# Fitting a nanobody to a helical patch on a VapC toxin

This site asks a binder to handle two kinds of chemistry at once. Across its helices and loops, nonpolar side chains lie among serines, lysines and glutamate, so covering the greasy surface risks stripping water from polar groups that then need new partners. The target is a VapC family toxin of a type II toxin-antitoxin system from an unclassified Anabaena, and the binder is a nanobody. Every verdict on binding comes from a predicted interface, with structures and outcomes computed rather than measured.

Target sequence: MKSEIIIDTSPLVAFIDKSDNFHEWTVEKWKNSRPPLFTCEAVIAESGFLLQNVHGGESAILSLLEAEVIKIPFNLSEEVTVIKQLMQQYQFPCL

Starting nanobody: QVQLVESGGGLVQAGGSLRLSCTASGRTDDIAIMAWFRQAPGKERDRVSAIYVGFDATWYHDSVKGRFTISRDNAKNTVYLQMNSLKPEDTAVYYCAAMDLHAGFDAEYMDYWGQGTQVTVSS

In silico complex, binder last:
């Protein structure tokens, strides 16, 4: 049984952007977690916008998705708990 | 400020195996990703596999999935690529690459490159 960890825009940006004040803390927290970390399209889009001036920032988001470090749940029957949490946090636009 | 040295290439018959090594030296504390790329004659350098340093996340190109395994020895700052069930189309110069935190593992974002090691798979 896996632990479902949901990631918001701020920790995603802090992980990628070395200059973020919480970068080192965020990296340590992610290393102690077990991928995948779940998220949604709205978080990905917002993070991409915030990282557009960070060298390689948008590519880093895509690479995290490719390596399944982060994941947008698409299998509703297996991801219902995570999907419910995302819907509560983002009030429908995440899906 | 980071030097990467590959080894383990060579000539092998189809169906055979090789293990590539890449050792990082210098200021390695900030390396976030280590990756393998390959370049066949007349082609652009392609992604083969990547590993996120410090946690259990790896990536493989579909053409090598199930045949190649990337792994890392943190104590030695060394990344390995175990290549099994080799095919003639795997023939290429294999490059180790690394980057500090924060970018993806496409070639244009890699900060450091090795000189490459030739892998030749005969039919």
């Amino acid at each position: 049984m896996k632990s479902e960890i949901i990631i918001d825009t701020s920790p995603l940006v802090a992980f990628i952007d070395k200059s973020d004040n919480f970068h080192e803390w965020t990296v340590e927290k992610w290393k102690n977690s077990r991928p995948p970390l779940f998220t949604c399209e709205a978080v990905i889009a917002e993070s991409g916008f915030l990282l557009q001036n960070v060298h390689g920032g948008e590519s880093a988001i895509l690479s995290l998705l490719e390596a399944e470090v982060i994941k947008i749940p698409f299998n509703l029957s297996e991801e219902v708990t995570v999907i419910k949490q995302l819907m509560q946090q983002y009030q429908f636009p995440c899906l | 400020q980071v030097q990467l040295v590959e080894s383990g290439g060579g000539l092998v018959q189809a169906g055979g195996s090789l293990r590539l090594s890449c050792t990082a030296s210098g200021r390695t504390d900030d390396i976030a990703i280590m990756a393998w790329f390959r370049q066949a004659p007349g082609k652009e350098r392609d992604r083969v596999s990547a590993i996120y340093v410090g946690f259990d996340a790896t990536w493989y190109h579909d053409s090598v999935k199930g045949r190649f395994t990337i792994s890392r020895d943190n104590a030695k700052n060394t990344v390995y690529l175990q290549m099994n069930s080799l095919k003639p189309e795997d023939t290429a110069v294999y490059y180790c690459a690394a980057m500090d935190l924060h970018a993806g593992f496409d070639a244009e974002y890699m900060d450091y490159w090795g000189q490459g090691t030739q892998v030749t798979v005969s039919s």

Numbering runs sequentially along each chain and follows no antibody scheme. At the start, the binder's CDR2 loop lays Tyr52, Phe55 and Trp59 against the target, while CDR3 makes contacts from Leu101 to Tyr109. Framework Arg47 forms a salt bridge with target Glu66. Each variant changes binder residues in the best design so far and is carried forward only if it ranks better.

## Y109N

Tyr109 in CDR3 rests against target His55, Gly56 and Ser59. With asparagine in its place, the variant ranks far worse and has no reliably modelled position on the target. A small amide probably cannot replace the broad face of the ring.

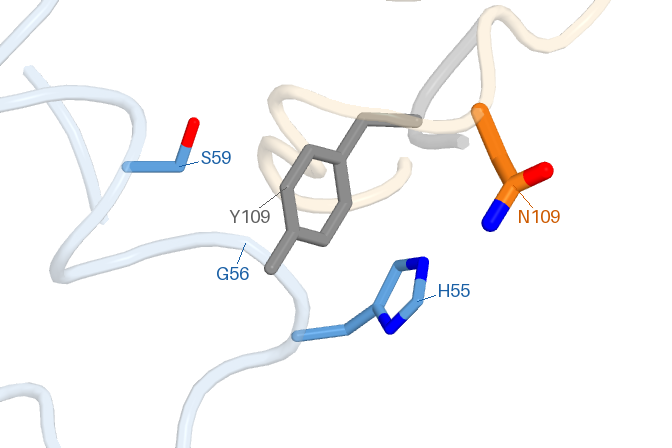
Y109N overlaid on the earlier pose, with the old side chain gray, the new one orange, and target His55, Gly56 and Ser59 blue. Throughout, dashed lines are the polar contacts of just the one model drawn; the text counts only contacts that most of the models share.

## W59Y, D100Y and Y109I

Trp59 in CDR2 covers target Glu66 and Ala67, and Asp100 in CDR3 grazes target Lys18. Both become tyrosine, while isoleucine replaces the Tyr109 ring. The result is a far poorer predicted binder, with no dependable pose. Losing that ring is a plausible cause, but the three changes cannot be separated.

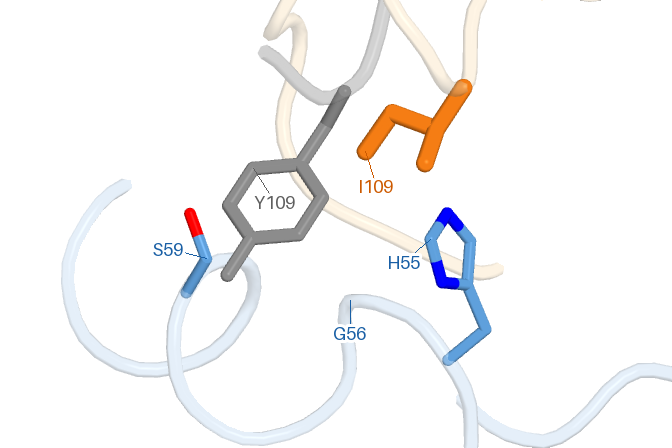
Y109I beside target His55, Gly56 and Ser59.

## H102W

His102 in CDR3 hydrogen-bonds to the backbone of target Phe15. Tryptophan here ranks worse and leaves the binder's placement uncertain. The larger ring may be hard to accommodate so close to the target backbone.

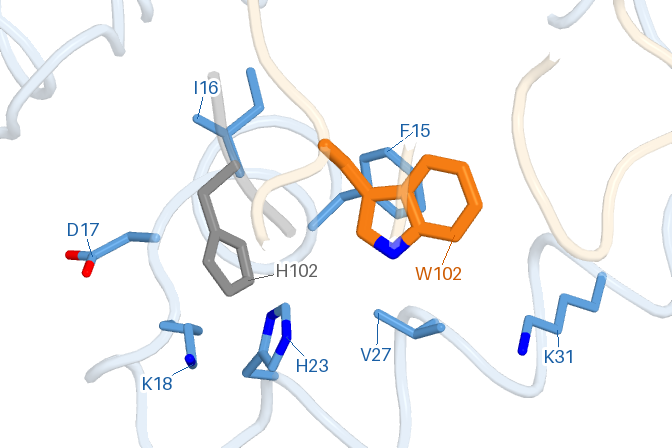
H102W overlaid on the earlier pose, near target Phe15, Ile16, Lys18 and Val27.

## G54R

Gly54 in CDR2 only brushes target Lys31. Changing it to arginine leaves the ranking essentially unchanged, so the starting design stays. Arg54 lies against the lysine, and the added contact may be offset by bringing two positive charges together.

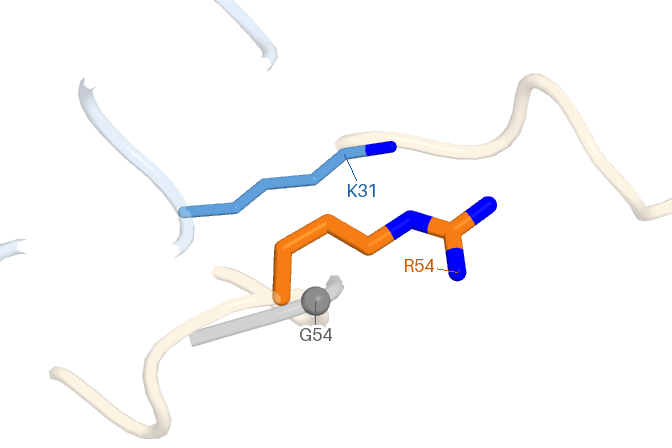
G54R beside target Lys31.

## G54D

The same glycine, at the edge of target Lys31, now becomes aspartate. This variant is a better predicted binder and becomes the best design so far. Asp54 contacts the lysine, and binder Phe55 gains contact with target Trp30. Since arginine also touches Lys31 without helping, complementary charge is a likely advantage, although no salt bridge is modelled.

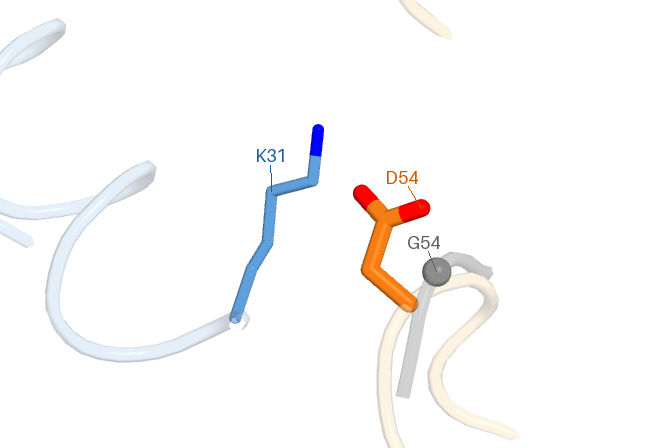
G54D beside target Lys31.

## Y52N, F55H and Y109G

Binder Tyr52 touches target Leu64, Ala67 and Val69 and hydrogen-bonds to the Leu64 backbone. Binder Phe55 sits among target Phe15, Trp30, Pro35 and Val69, while Tyr109 covers its usual patch. With all three replaced, the variant ranks far worse.

The nanobody adopts a different pose. Its Asn52 touches target Ala67 and bonds to that backbone, its His55 reaches only target Pro35, and its Gly109 makes only glancing contact. The combined loss of aromatic surface probably outweighs the new hydrogen bond.

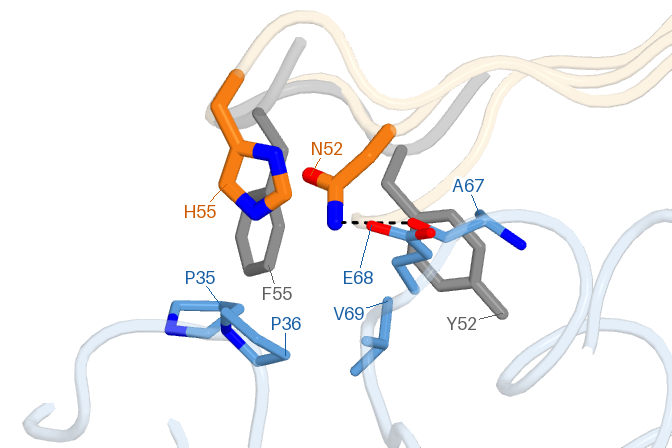
Y52N and F55H near target Pro35, Ala67 and Val69, with the old binder overlaid on the new pose.

## D56G, A57R and F105L

In CDR2, Asp56 has no lasting contact and Ala57 skims target Ala67 and Val69. In CDR3, Phe105 lies on target Ser63 and Glu66, with its backbone hydrogen-bonded to the serine. Together the changes give a far poorer predicted binder.

Gly56 stays uninvolved, while Arg57 reaches target Pro35 and Val69 and forms a salt bridge with target Glu68. However, Leu105 misses Glu66, and binder Tyr52 loses its bond to target Leu64. A new salt bridge does not guarantee a net gain.

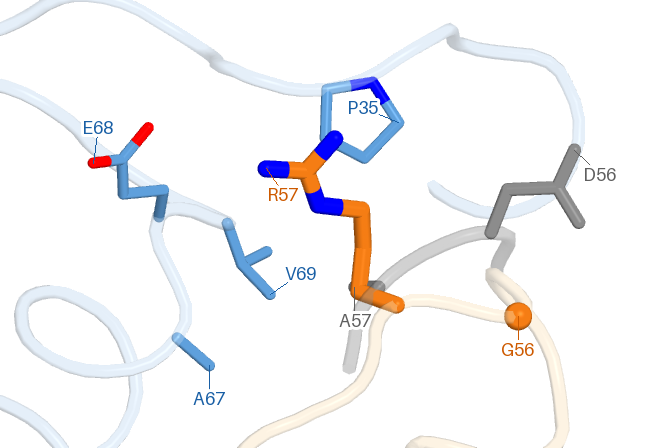
A57R and D56G near target Pro35, Ala67, Glu68 and Val69.

## F105L

Here only binder Phe105, lying over target Ser63 and Glu66, changes. The leucine variant ranks worse. It keeps both interactions with Ser63 but loses Glu66. Binder Asp106 also loses its hydrogen bond to target Ser59, although Tyr52 gains one to the target's Ser63 backbone. The flat ring may help seat CDR3, and its loss could explain part of the previous result.

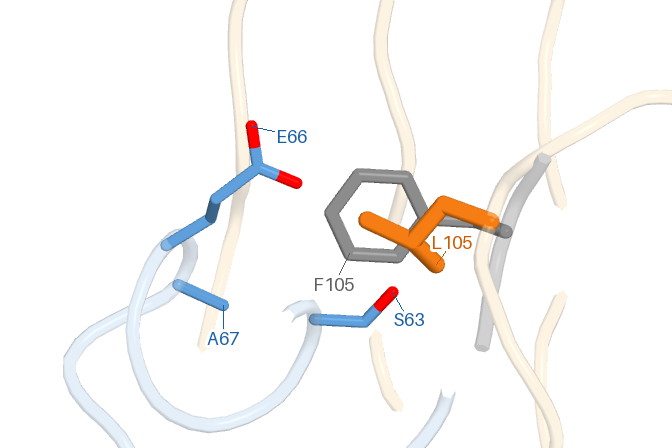
F105L beside target Ser63, Glu66 and Ala67.

## Y109N again

With Asp54 in place, binder Tyr109 still rests on target His55, Gly56 and Ser59. Asparagine once more ranks far worse, with no trustworthy pose. The gain in CDR2 apparently cannot make up for losing this CDR3 ring.

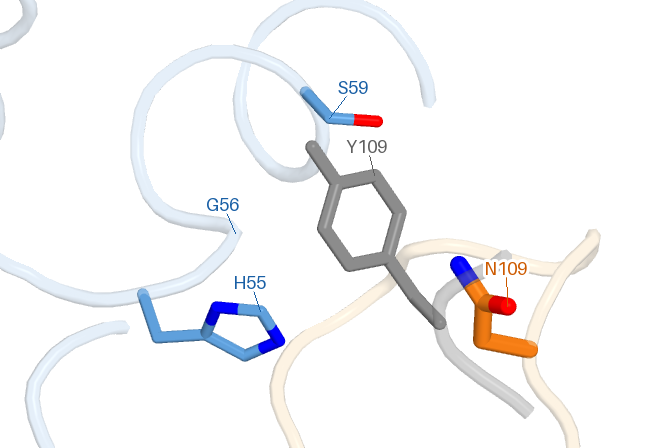
Y109N beside target His55, Gly56 and Ser59.

## F55A, L101R and Y109F

These changes remove the binder's Phe55 ring from its nonpolar cluster, put arginine where Leu101 touches target Lys18, and trim the hydroxyl from Tyr109. The variant is a poorer predicted binder.

The pose shifts, Ala55 retains only target Val69, Arg101 hardly engages the like-charged lysine, and Asp106 loses its bond to target Ser59. Phe109 preserves the tyrosine's contacts, which makes the other two changes the likelier causes.

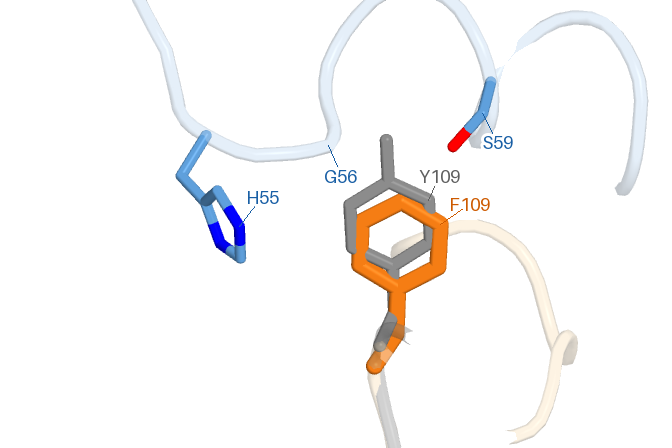
Y109F beside target His55, Gly56 and Ser59.

## F55W

Binder Phe55, which touches target Phe15, Trp30, Pro35 and Val69, becomes tryptophan. The variant ranks better and is carried forward. Trp55 keeps those contacts and adds a hydrogen bond to the Trp30 backbone. An indole probably suits this spot because it combines a broad nonpolar face with an NH donor that phenylalanine lacks.

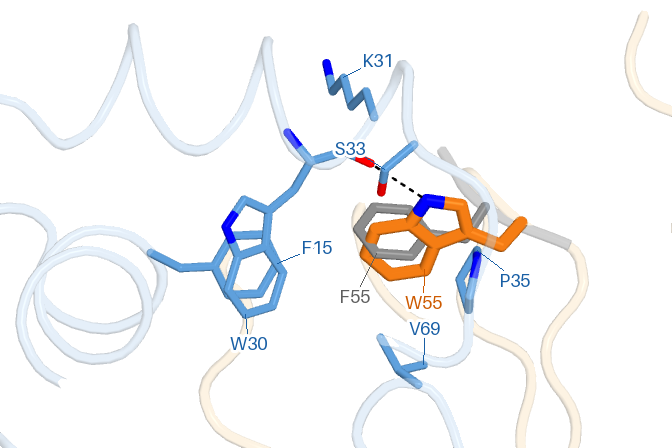
F55W among target Phe15, Trp30, Pro35 and Val69.

## Y52W, L101D and F105L

Binder Tyr52 now touches target Ser63, Leu64, Ala67 and Val69, still bonding to the Leu64 backbone. Leu101 meets target Lys18, and Phe105 covers target Ser63 and Glu66. Changing all three yields a poorer predicted binder.

Trp52 loses Val69 and the hydrogen bond, Asp101 touches Lys18 without a salt bridge, and Leu105 merely rests on Ser63. Binder Trp59 and Gly104 gain hydrogen bonds, but losses include the Arg47 salt bridge and the Asp106 bond to target Ser59. Because F105L ranks worse alone, the other two changes are hard to judge.

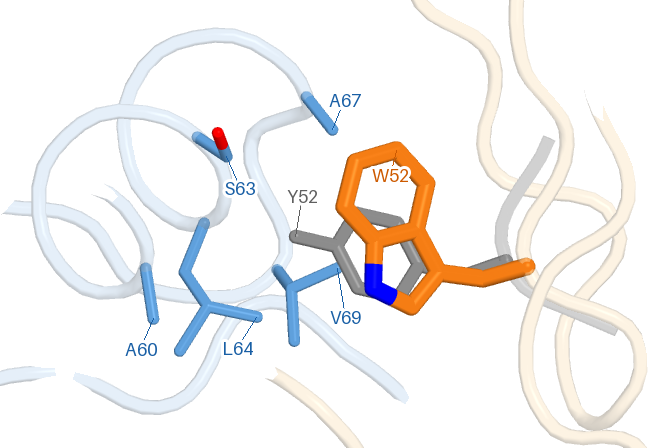
Y52W beside target Ser63, Leu64, Ala67 and Val69.

## D54N, W55Y and A103Y

Binder Asp54 touches target Lys31, Trp55 fills the cluster around target Trp30, and Ala103 in CDR3 grazes target Gly56 and Ala60. This combination ranks far worse.

Asn54 keeps its contact but has no charge. Tyr55 picks up Lys31 while losing target Phe15 and the backbone bond, and Tyr103 reaches target His55. Undoing two earlier gains may explain the drop, though the added bulk in CDR3 could contribute.

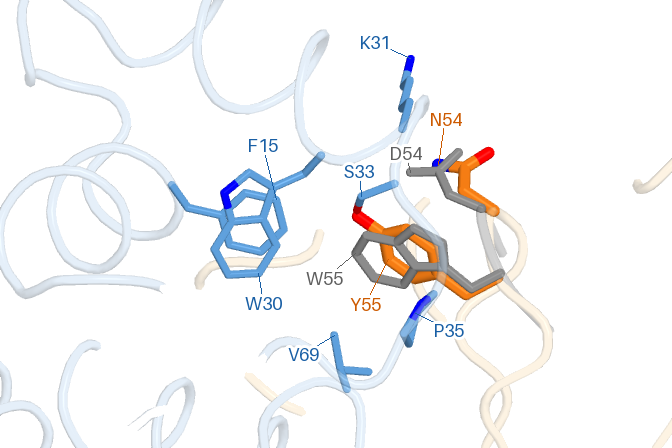
W55Y and D54N near target Phe15, Trp30, Lys31, Pro35 and Val69.

## L101E, H102Q and D106Y

In CDR3, Leu101 leans on target Lys18, His102 now rests against target Phe15, and Asp106 hydrogen-bonds to target Ser59. The variant is a better predicted binder, and all three changes join the best design so far.

Glu101 adds a salt bridge to its Lys18 contact, perhaps because it reaches farther than aspartate. Gln102 stays against Phe15. Tyr106 covers target Ser59 and Leu62 and hydrogen-bonds to target Glu66, which binder Phe105 no longer touches. The charge pair and the new ring both look useful, but the credit belongs to the group.

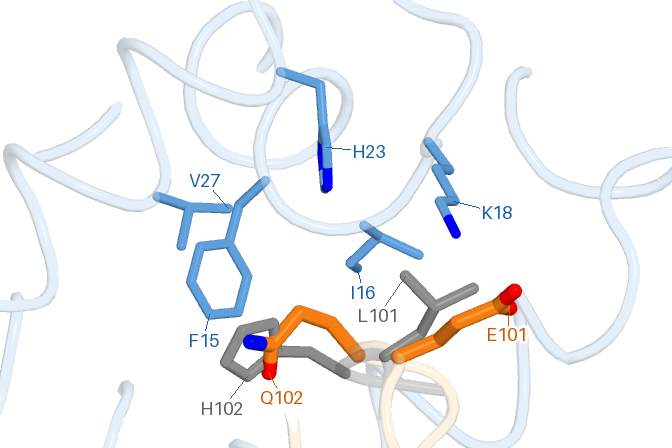
H102Q and L101E near target Phe15, Ile16 and Lys18.

## Q102G, G104P and Y109I

Binder Gln102 touches target Phe15, Gly104 skims target Ser59, Ala60 and Ser63, and Tyr109 holds its patch by target His55. Replacing them produces a far poorer predicted binder that cannot be placed with confidence. Glycine removes a contacting side chain, proline restricts the backbone and isoleucine removes a ring, so any of them might unsettle CDR3.

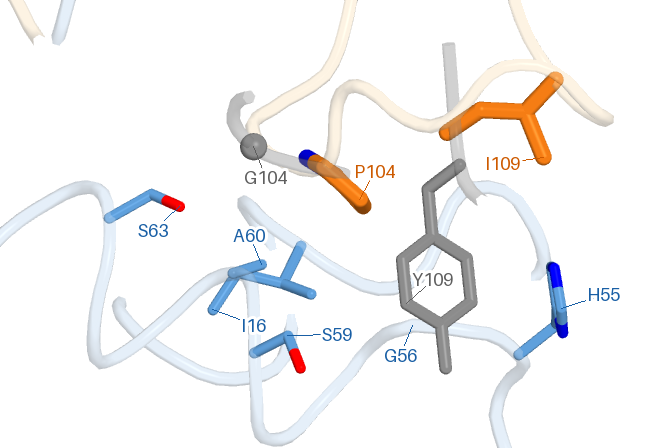
G104P and Y109I near target His55, Gly56, Ser59, Ala60 and Ser63.

## W55F

Binder Trp55 now contacts target Phe15, Trp30, Lys31, Pro35 and Val69 and bonds to the Trp30 backbone. Returning to phenylalanine ranks far worse, with no reliable pose. This supports the value of the indole, although the contacts do not explain why a residue tolerated earlier now costs so much.

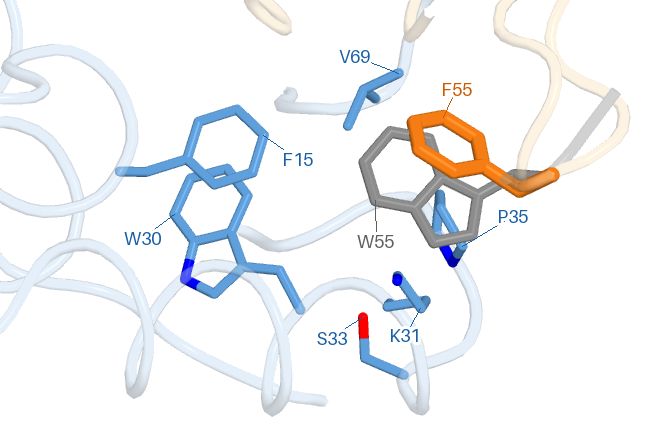
W55F overlaid on the earlier pose, among target Phe15, Trp30, Lys31, Pro35 and Val69.

## F105T

Binder Phe105 rests on target Ser63 and bonds to it through its own backbone. Threonine makes a far poorer predicted binder, whose placement is uncertain. Its short, branched side chain may cover too little surface or favor a different loop shape.

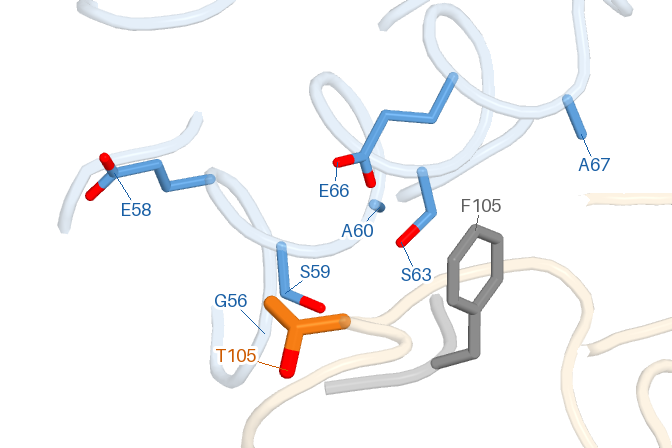
F105T overlaid on the earlier pose, near target Ser59, Ser63, Glu66 and Ala67.

## F105L again

Leucine replaces the same phenylalanine over target Ser63, this time with binder Tyr106 next door. The variant ranks far worse. Leu105 keeps both Ser63 interactions, but Tyr52 loses target Ser63, Glu101 loses its salt bridge, and Tyr106 loses target Leu62. These indirect losses suggest that the ring helps position other binder side chains.

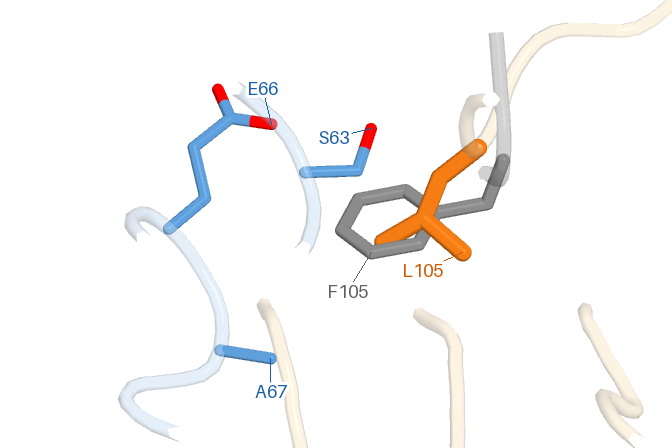
F105L beside target Ser63, Glu66 and Ala67.

## Y106S

Binder Tyr106 spans target Ser59 and Leu62 and hydrogen-bonds to target Glu66. Serine gives a poorer predicted binder. Like the original aspartate, it bonds to Ser59 without reaching the other two, and binder Ala103 loses its backbone bond to Ser59. This single change suggests that tyrosine's reach contributes to the earlier group's gain.

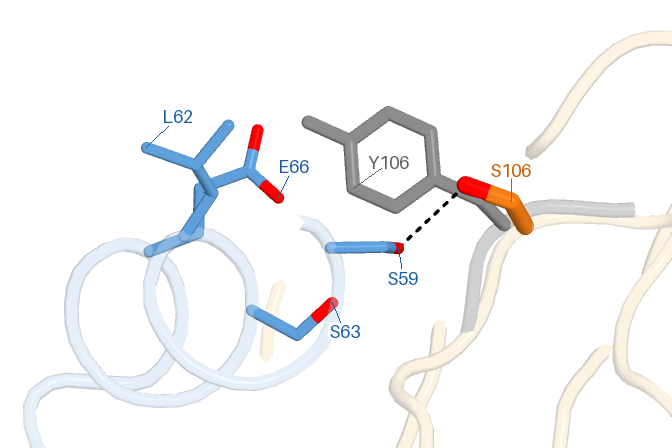
Y106S beside target Ser59, Leu62, Ser63 and Glu66.

## The design with G54D, F55W, L101E, H102Q and D106Y

The best design overall carries these five changes. It ranks far better than the starting nanobody, and its interface is predicted with confidence.

Final nanobody: QVQLVESGGGLVQAGGSLRLSCTASGRTDDIAIMAWFRQAPGKERDRVSAIYVDWDATWYHDSVKGRFTISRDNAKNTVYLQMNSLKPEDTAVYYCAAMDEQAGFYAEYMDYWGQGTQVTVSS

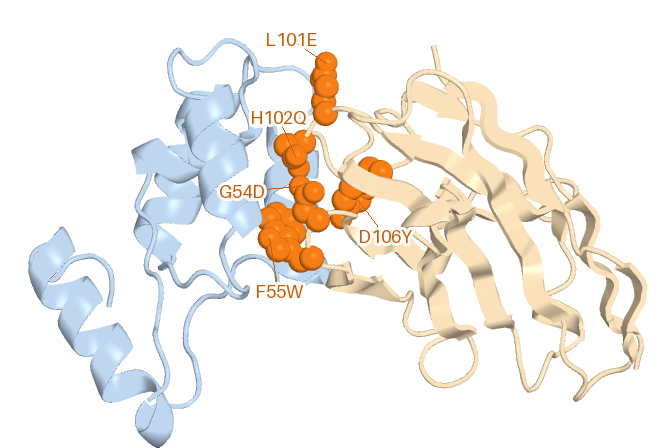
The final complex, with the target pale blue, the binder pale orange, and side chains that differ from the start as orange spheres.

## What this target wants from a binder

The predictions favor aromatic side chains on both CDR2 and CDR3. The clearest cases are binder Trp55, which pairs nonpolar contact with a bond to the target backbone, Phe105, which seems to organize its neighbors, Tyr106, which reaches along the helix, and Tyr109. Phenylalanine preserves the contacts at 109 but is never tested alone. Binder Tyr52, Trp59 and Arg47 also carry the interface, though no single change tests them.

Near the target's lysines, the predictions favor acidic partners: Asp54 beside Lys31 and, with less direct evidence, Glu101 beside Lys18. Glutamine is accommodated at binder position 102, where bulky tryptophan ranks worse than histidine.

The changes to avoid are those that shrink or remove the rings at binder positions 55, 105, 106 and 109. Even a replacement that keeps its own contacts, as leucine can at 105, may cost interactions elsewhere and give a poorer predicted binder.